# Shaping a nanobody interface against an HPr protein

Target, an HPr family phosphocarrier protein from Eubacteriales (possibly a single domain of it): MLEFKVLLNMIEDAKKFVSIASKYNMDIIARNPKSIYEVDASSIMGMFSLDLSDPIIITTNNDELGRKFKTEVKKYIVH

Starting binder, a 118-residue nanobody: QVQLQESGGGLVQAGGSLRLSCAASAAISSIFAMGWYRQAPGKERAAAAAAAVAGGTIAADSVKGRFTISRDNAKNTVYLQMNSLKPEDTAVYYCAAWDLDSDEPKYWGQGTQVTVSS

A model of the two together, with the target as the first chain:
């Protein structure tokens, strides 16, 4: 299981992130920090129900595909 | 034909507040998100804030905590509440709207001037 943070504080970035996430056959979960509300990162409507002003937490349930995904979205990753 | 109509700009003292509104024409077939860009003198147009129909919001780092965006889905209208205004917030503010199909705004307003004096 991989976990990392991304900053998607522009509509274009968030839409691109969802497009990339949609290519992977695994669960990719997004949530605001300190929130129990989780959304599917491949769902455009789900992702845009979050507050995207600050970094969000991404969790994957497959380490092999998760590492590939993390590499592809590297430009959005923050500490 | 005007598809996005801004209002609420003007002149305000530093530390003051303004509320911008943008209404989308009924002629726009579908809206995924609406928001605000701003262009300060001598700078490129930059995203300020956006609100999605799904309820989520985005605010740029430079305005977080000071600007609040809200959306009235029934009226296809977004509001930008601008508090604690600074002279660097002086810009033309453009309403923008996205449909689901594009990564960049498909519709733009004509812009409204916000001037913050010290």

The site combined helical and loop surfaces of the target. The helices presented hydrophobic I11, I44, M45 and F48 alongside E12, K15 and S49, while the loops supplied N9, M10 and the stretch from L50 to D54. Residues are numbered sequentially along each chain, not by an antibody scheme.

All structures and binding outcomes here were predicted by computation, not measured. Each candidate was built from the current lead, initially the starting binder, and its mutations were carried forward only if it outperformed that lead.

## The hydrophobic surface and the base of CDR3

The first mutation, I58S, replaced a CDR2 isoleucine that lay against target N9, M10, I11 and L52. The variant's predicted affinity decreased. It had no reliable binding geometry, perhaps because serine gave up nonpolar contact that nothing else in this binder replaced.

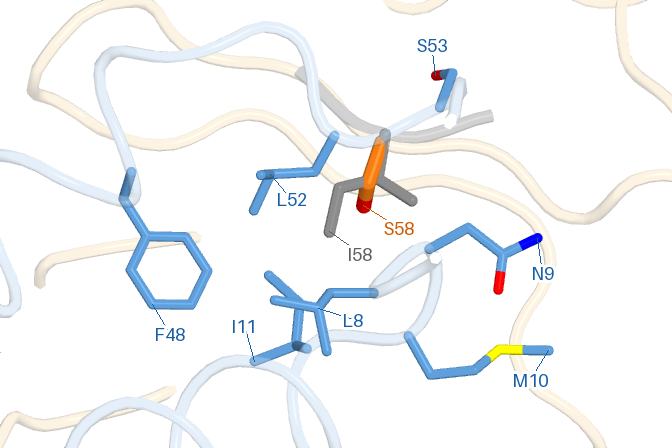
I58S near target N9, M10, I11 and L52, with the old side chain gray, the new one orange and target residues blue. Dashes in these pictures mark polar contacts in a single prediction; a bond that most other predictions lack is treated as absent in the text.

F32I altered the CDR1 ring that rested on target I44, M45 and F48. Per the model, it probably lowered affinity. The placement of the binder became uncertain, suggesting that a branched aliphatic chain could not substitute for a flat ring.

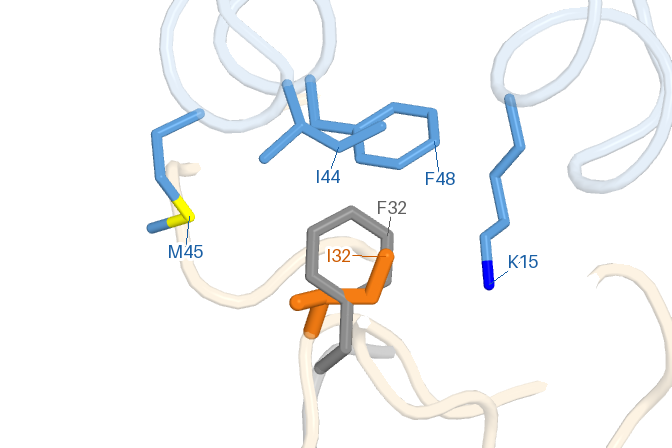
F32I near target I44, M45 and F48.

P105V changed a CDR3 proline with no persistent target contact. Its predicted effect on binding was strongly unfavorable. No dependable complex emerged, and the contacts do not explain why. Proline restricts the backbone, so it may have helped to shape the loop.

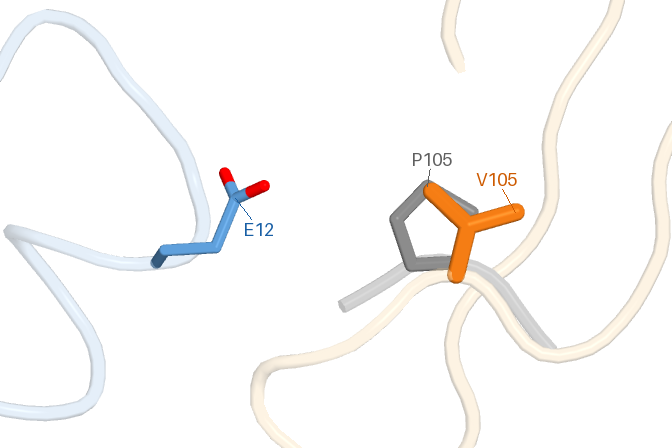
P105V, superimposed on the lead's pose, with target E12.

I58Y put an aromatic ring in place of the isoleucine contacting target N9, M10, I11 and L52. This variant was predicted to be a much weaker binder than the current lead. It found no settled orientation, possibly because tyrosine was too bulky so near the target loops.

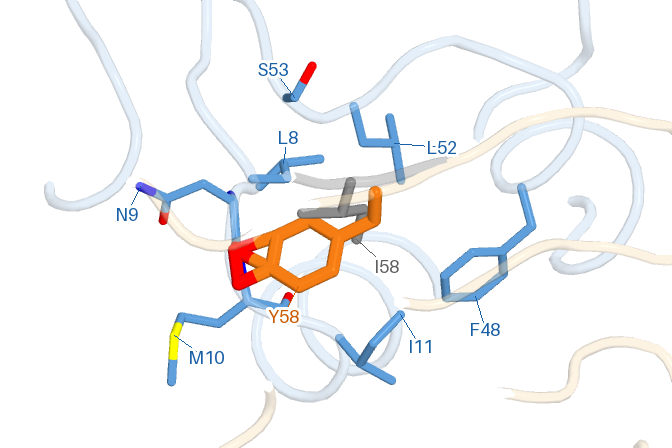
I58Y near target N9, M10, I11 and L52.

A54Y+I58S combined the serine substitution with a change to the CDR2 alanine touching target M45, F48 and S49. Of candidate and lead, the candidate was by far the weaker predicted binder, and its position on the target was unresolved. The pair fared worse than I58S alone, implying that tyrosine was no help in this particular setting.

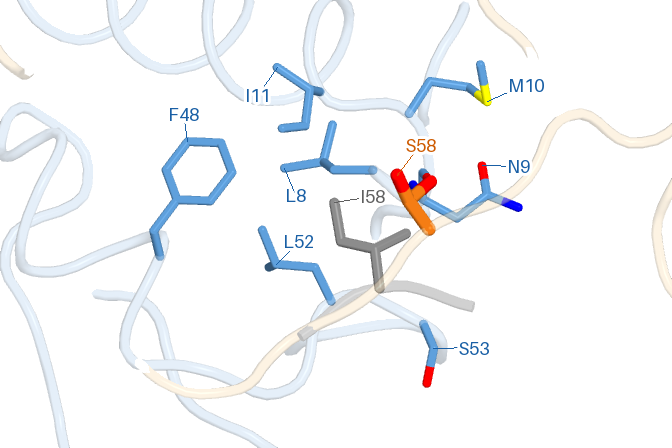
I58S from A54Y+I58S, near target N9, M10, I11 and L52.

A54I enlarged only the alanine facing target M45, F48 and S49. Predicted affinity fell sharply. With no trustworthy complex to inspect, one can only suggest that isoleucine, which branches close to the backbone, had an awkward shape here.

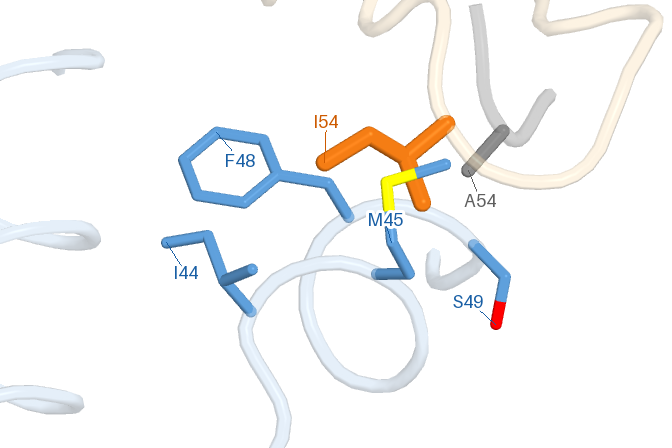
A54I, superimposed on the lead's pose, near target M45, F48 and S49.

F32N exchanged the ring on target I44, M45 and F48 for a small amide. According to the model, it probably reduced affinity greatly. The binder lost its defined placement, consistent with the cost of setting a polar group against a nonpolar patch.

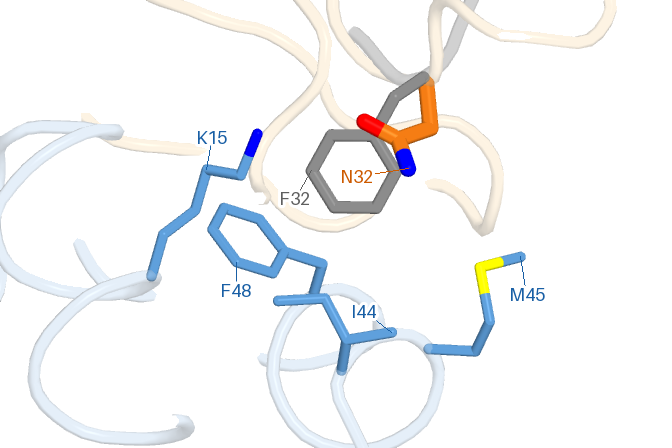
F32N, superimposed on the lead's pose, near target I44, M45 and F48.

F32L offered the same three target residues a leucine. The computed verdict was strongly unfavorable, again without a credible arrangement. Together with F32I, this suggested that hydrophobicity was insufficient and that the size and shape of phenylalanine mattered.

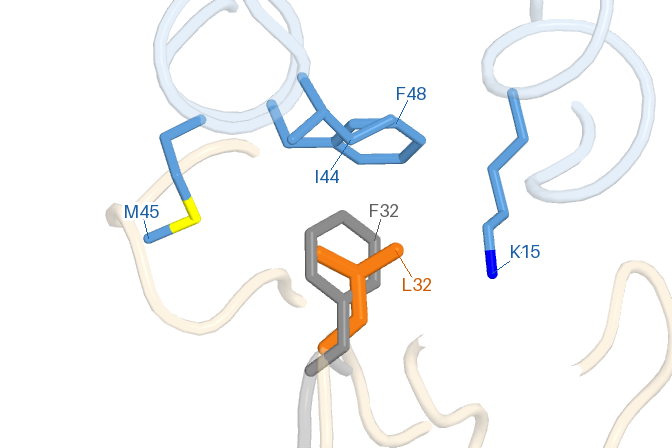
F32L, superimposed on the lead's pose, near target I44, M45 and F48.

## The K15 edge and the neighboring patch

D101L removed a CDR3 charge that only grazed target K15. In predicted binding, the variant was about the same as the current lead, which was retained. Leucine also merely brushed K15, so the aspartate had probably contributed little direct attraction.

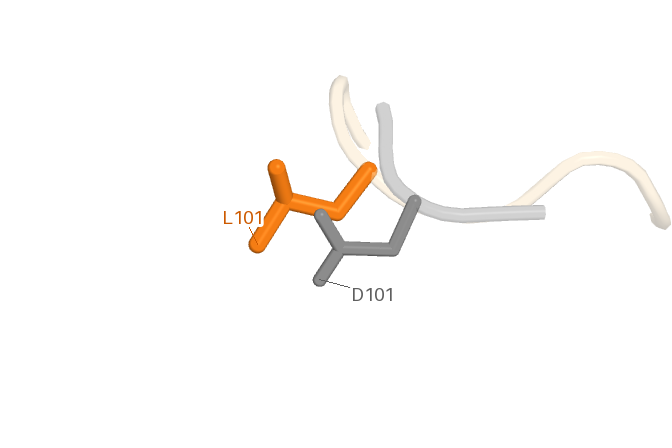
D101L, with no target residue close enough to be drawn.

D101F placed a ring at the same position on the fringe of target K15. This candidate was modelled as a weaker binder than the lead, and its docking was uncertain. The sparse contacts offer no explanation, although a large ring might have disturbed the loop where leucine did not.

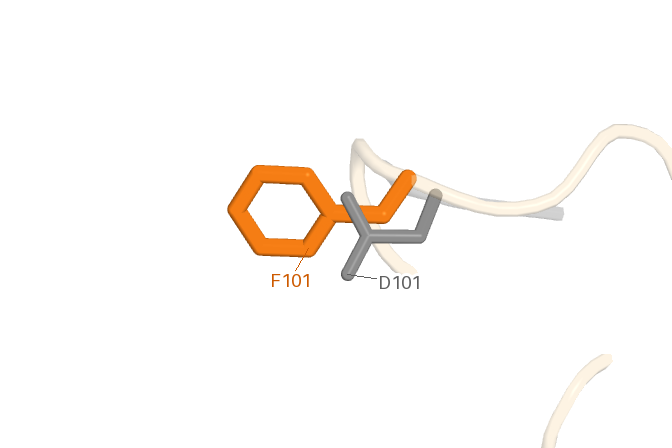
D101F, with no target residue close enough to be drawn.

G55Y+D103R changed a CDR2 glycine that skimmed target F48 and S49 and a CDR3 aspartate that lay against target E12. Predicted affinity dropped steeply, and no clear binding mode remained. Arginine might seem a natural partner for E12, but it could also repel K15, while tyrosine could strain a turn suited to glycine. Their effects could not be separated.

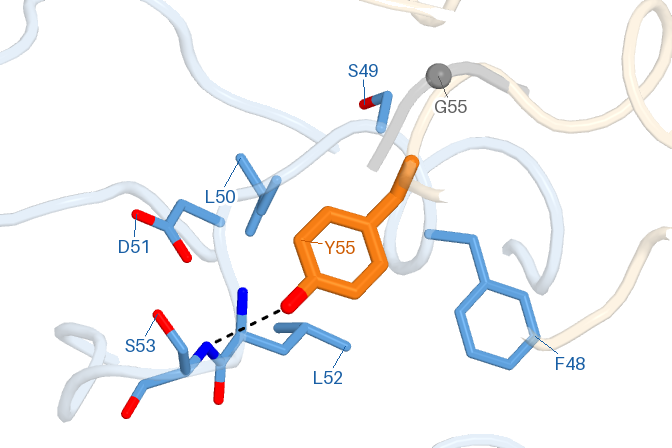
G55Y from G55Y+D103R, near target F48, S49 and L50.

F32Y+L100G added a hydroxyl to the ring on target I44, M45 and F48, and removed a CDR3 leucine side chain touching I44. The backbone of L100 also hydrogen-bonded to target K15. Per the model, the pair probably lowered affinity severely. The complex was poorly defined, and a buried hydroxyl, lost packing or a looser loop could each have contributed.

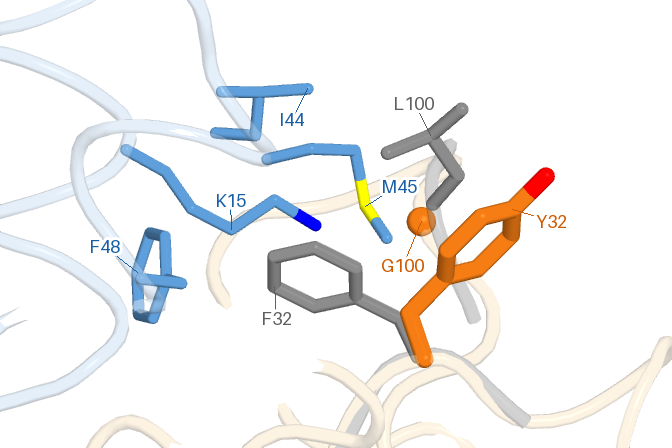
F32Y+L100G, superimposed on the lead's pose, near target K15, I44, M45 and F48.

## CDR2 and CDR3 across the two helical surfaces

A50F+A54Y enlarged two CDR2 alanines, the first touching target I11 and the second M45, F48 and S49. The predicted effect was favorable, and this candidate became the current lead. Binder F50 met I11, while Y54 spread over target I44, M45 and F48, and binder F32 lost its contact with M45. The rings probably covered nonpolar surface that the alanines had left open. Since tyrosine had fared badly alongside I58S, context evidently mattered, and neither mutation could be credited alone.

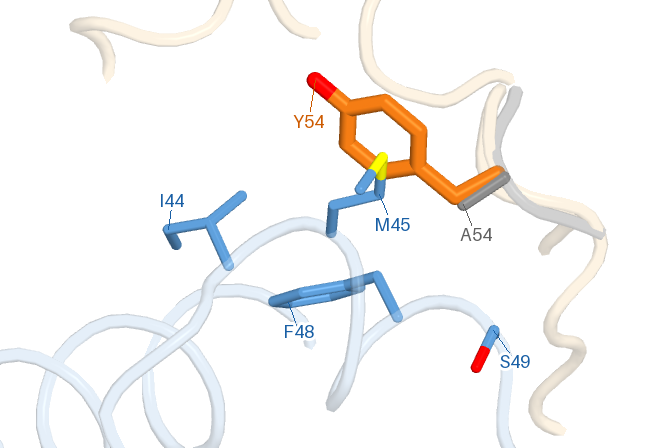
A54Y from A50F+A54Y, near target I44, M45, F48 and S49.

D101Y+D103N neutralized two CDR3 aspartates. In the new lead, both approached target K15 only marginally, and D103 also grazed E12. The variant was predicted to bind much more weakly than the current lead, with no reliable orientation. Such faint contacts do not account for this, though an aromatic residue at 101 had been unfavorable before.

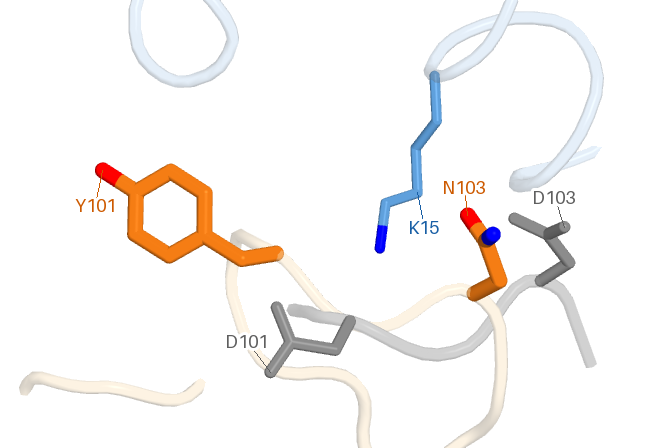
D101Y+D103N near target K15.

## CDR2 along the target loops and around I11

I58S+A59H replaced the isoleucine against target N9, M10, I11 and L52, together with an alanine whose backbone hydrogen-bonded to target S53. The candidate was the stronger predicted binder and took over as lead. Binder S58 hydrogen-bonded to the backbones of N9 and L52, and H59 added a side-chain bond to S53 while keeping the backbone one. Binder F50 now reached target M10 and F48 as well. I58S had been unfavorable in the starting binder, so the histidine, the new rings or both probably made the difference. F50 may have assumed part of the isoleucine's packing role.

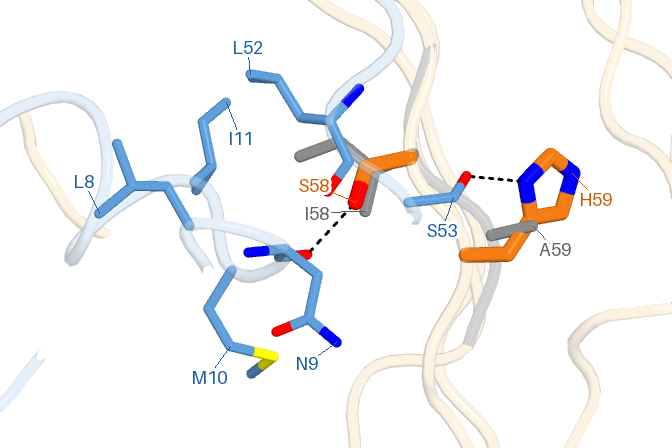
I58S+A59H near target N9, M10, L52 and S53.

S58G removed the serine side chain bonded to the backbones of target N9 and L52. Predicted affinity increased, and the mutation was carried forward. Glycine made only glancing contact with N9, L52 and S53, but the backbone of binder H59 and framework residue D61 each gained a hydrogen bond to N9. Vacating the space may have let these neighbors settle closer.

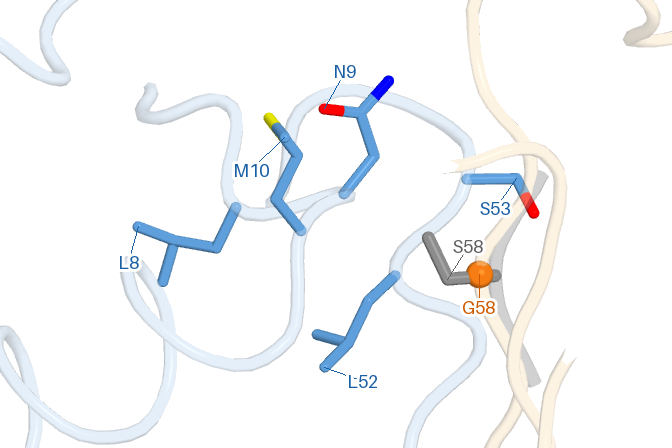
S58G near target N9, L52 and S53.

F50L+W98V shrank two aromatic residues. Binder F50 contacted target M10, I11, F48 and L52, and W98 in CDR3 also rested on I11. The model indicated a probable large loss of affinity and gave no dependable complex. Thinner coverage of I11 was a plausible cause, though the loss could not be assigned to either mutation.

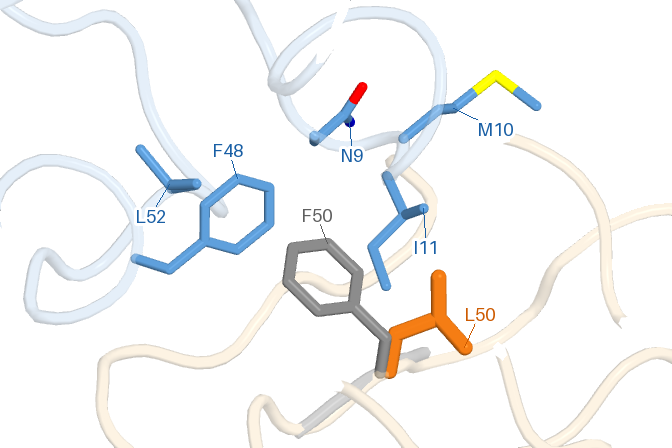
F50L from F50L+W98V, superimposed on the lead's pose, near target M10, I11, F48 and L52.

A52Y enlarged a CDR2 alanine touching target F48. The prediction was favorable, and the candidate became the lead. Y52 spanned target I11 and F48, and binder H59 gained packing against S53. Meanwhile binder F50 drew away from F48 and L52, and binder F32 from I44. A ring bridging the two hydrophobic surfaces apparently outweighed those losses.

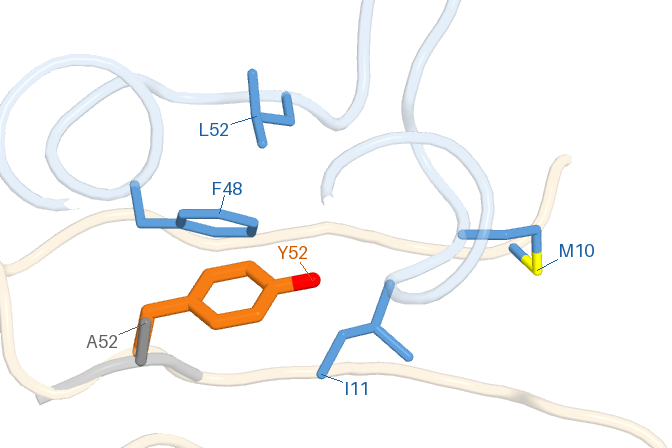
A52Y near target I11 and F48.

## The assembled interface

The best design carried A50F+A52Y+A54Y+I58G+A59H. It had a confidently modelled interface and was predicted to bind far better than the starting binder.

Its sequence: QVQLQESGGGLVQAGGSLRLSCAASAAISSIFAMGWYRQAPGKERAAAAFAYVYGGTGHADSVKGRFTISRDNAKNTVYLQMNSLKPEDTAVYYCAAWDLDSDEPKYWGQGTQVTVSS

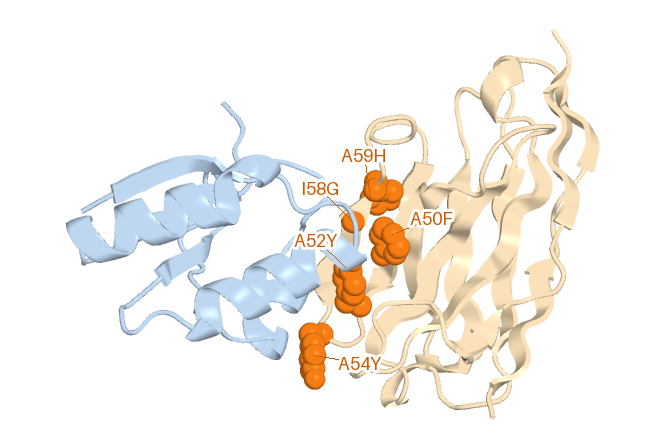
The whole final complex, with the target pale blue, the binder pale orange and side chains that differ from the start as orange spheres.

The predictions favored aromatic coverage of the target's hydrophobic surface. Binder F50, Y52 and W98 surrounded target I11, while F32, Y52 and Y54 converged on F48, with Y54 extending over I44 and M45.

The modelled rim relied on polar contacts. The backbones of binder G56 and T57 paired with those of target F48, L50 and L52, and the backbones of L100 and S102 bonded to K15. Binder H59 and D61 engaged N9, H59 also held S53, and framework K64 formed a salt bridge with target D54. Once F50, Y54 and H59 were present, glycine was preferred to serine at binder position 58.

The predictions argued against replacing binder F32 or P105, placing isoleucine at 54 or tyrosine at 58, putting a ring at 101, or shrinking F50 and W98 together. Both pairs that altered D103 were also disfavored. Above all, they favored choosing CDR2 side chains as a group, since A54Y and I58S were unfavorable together in the starting binder yet each contributed a residue to a later lead with different neighbors.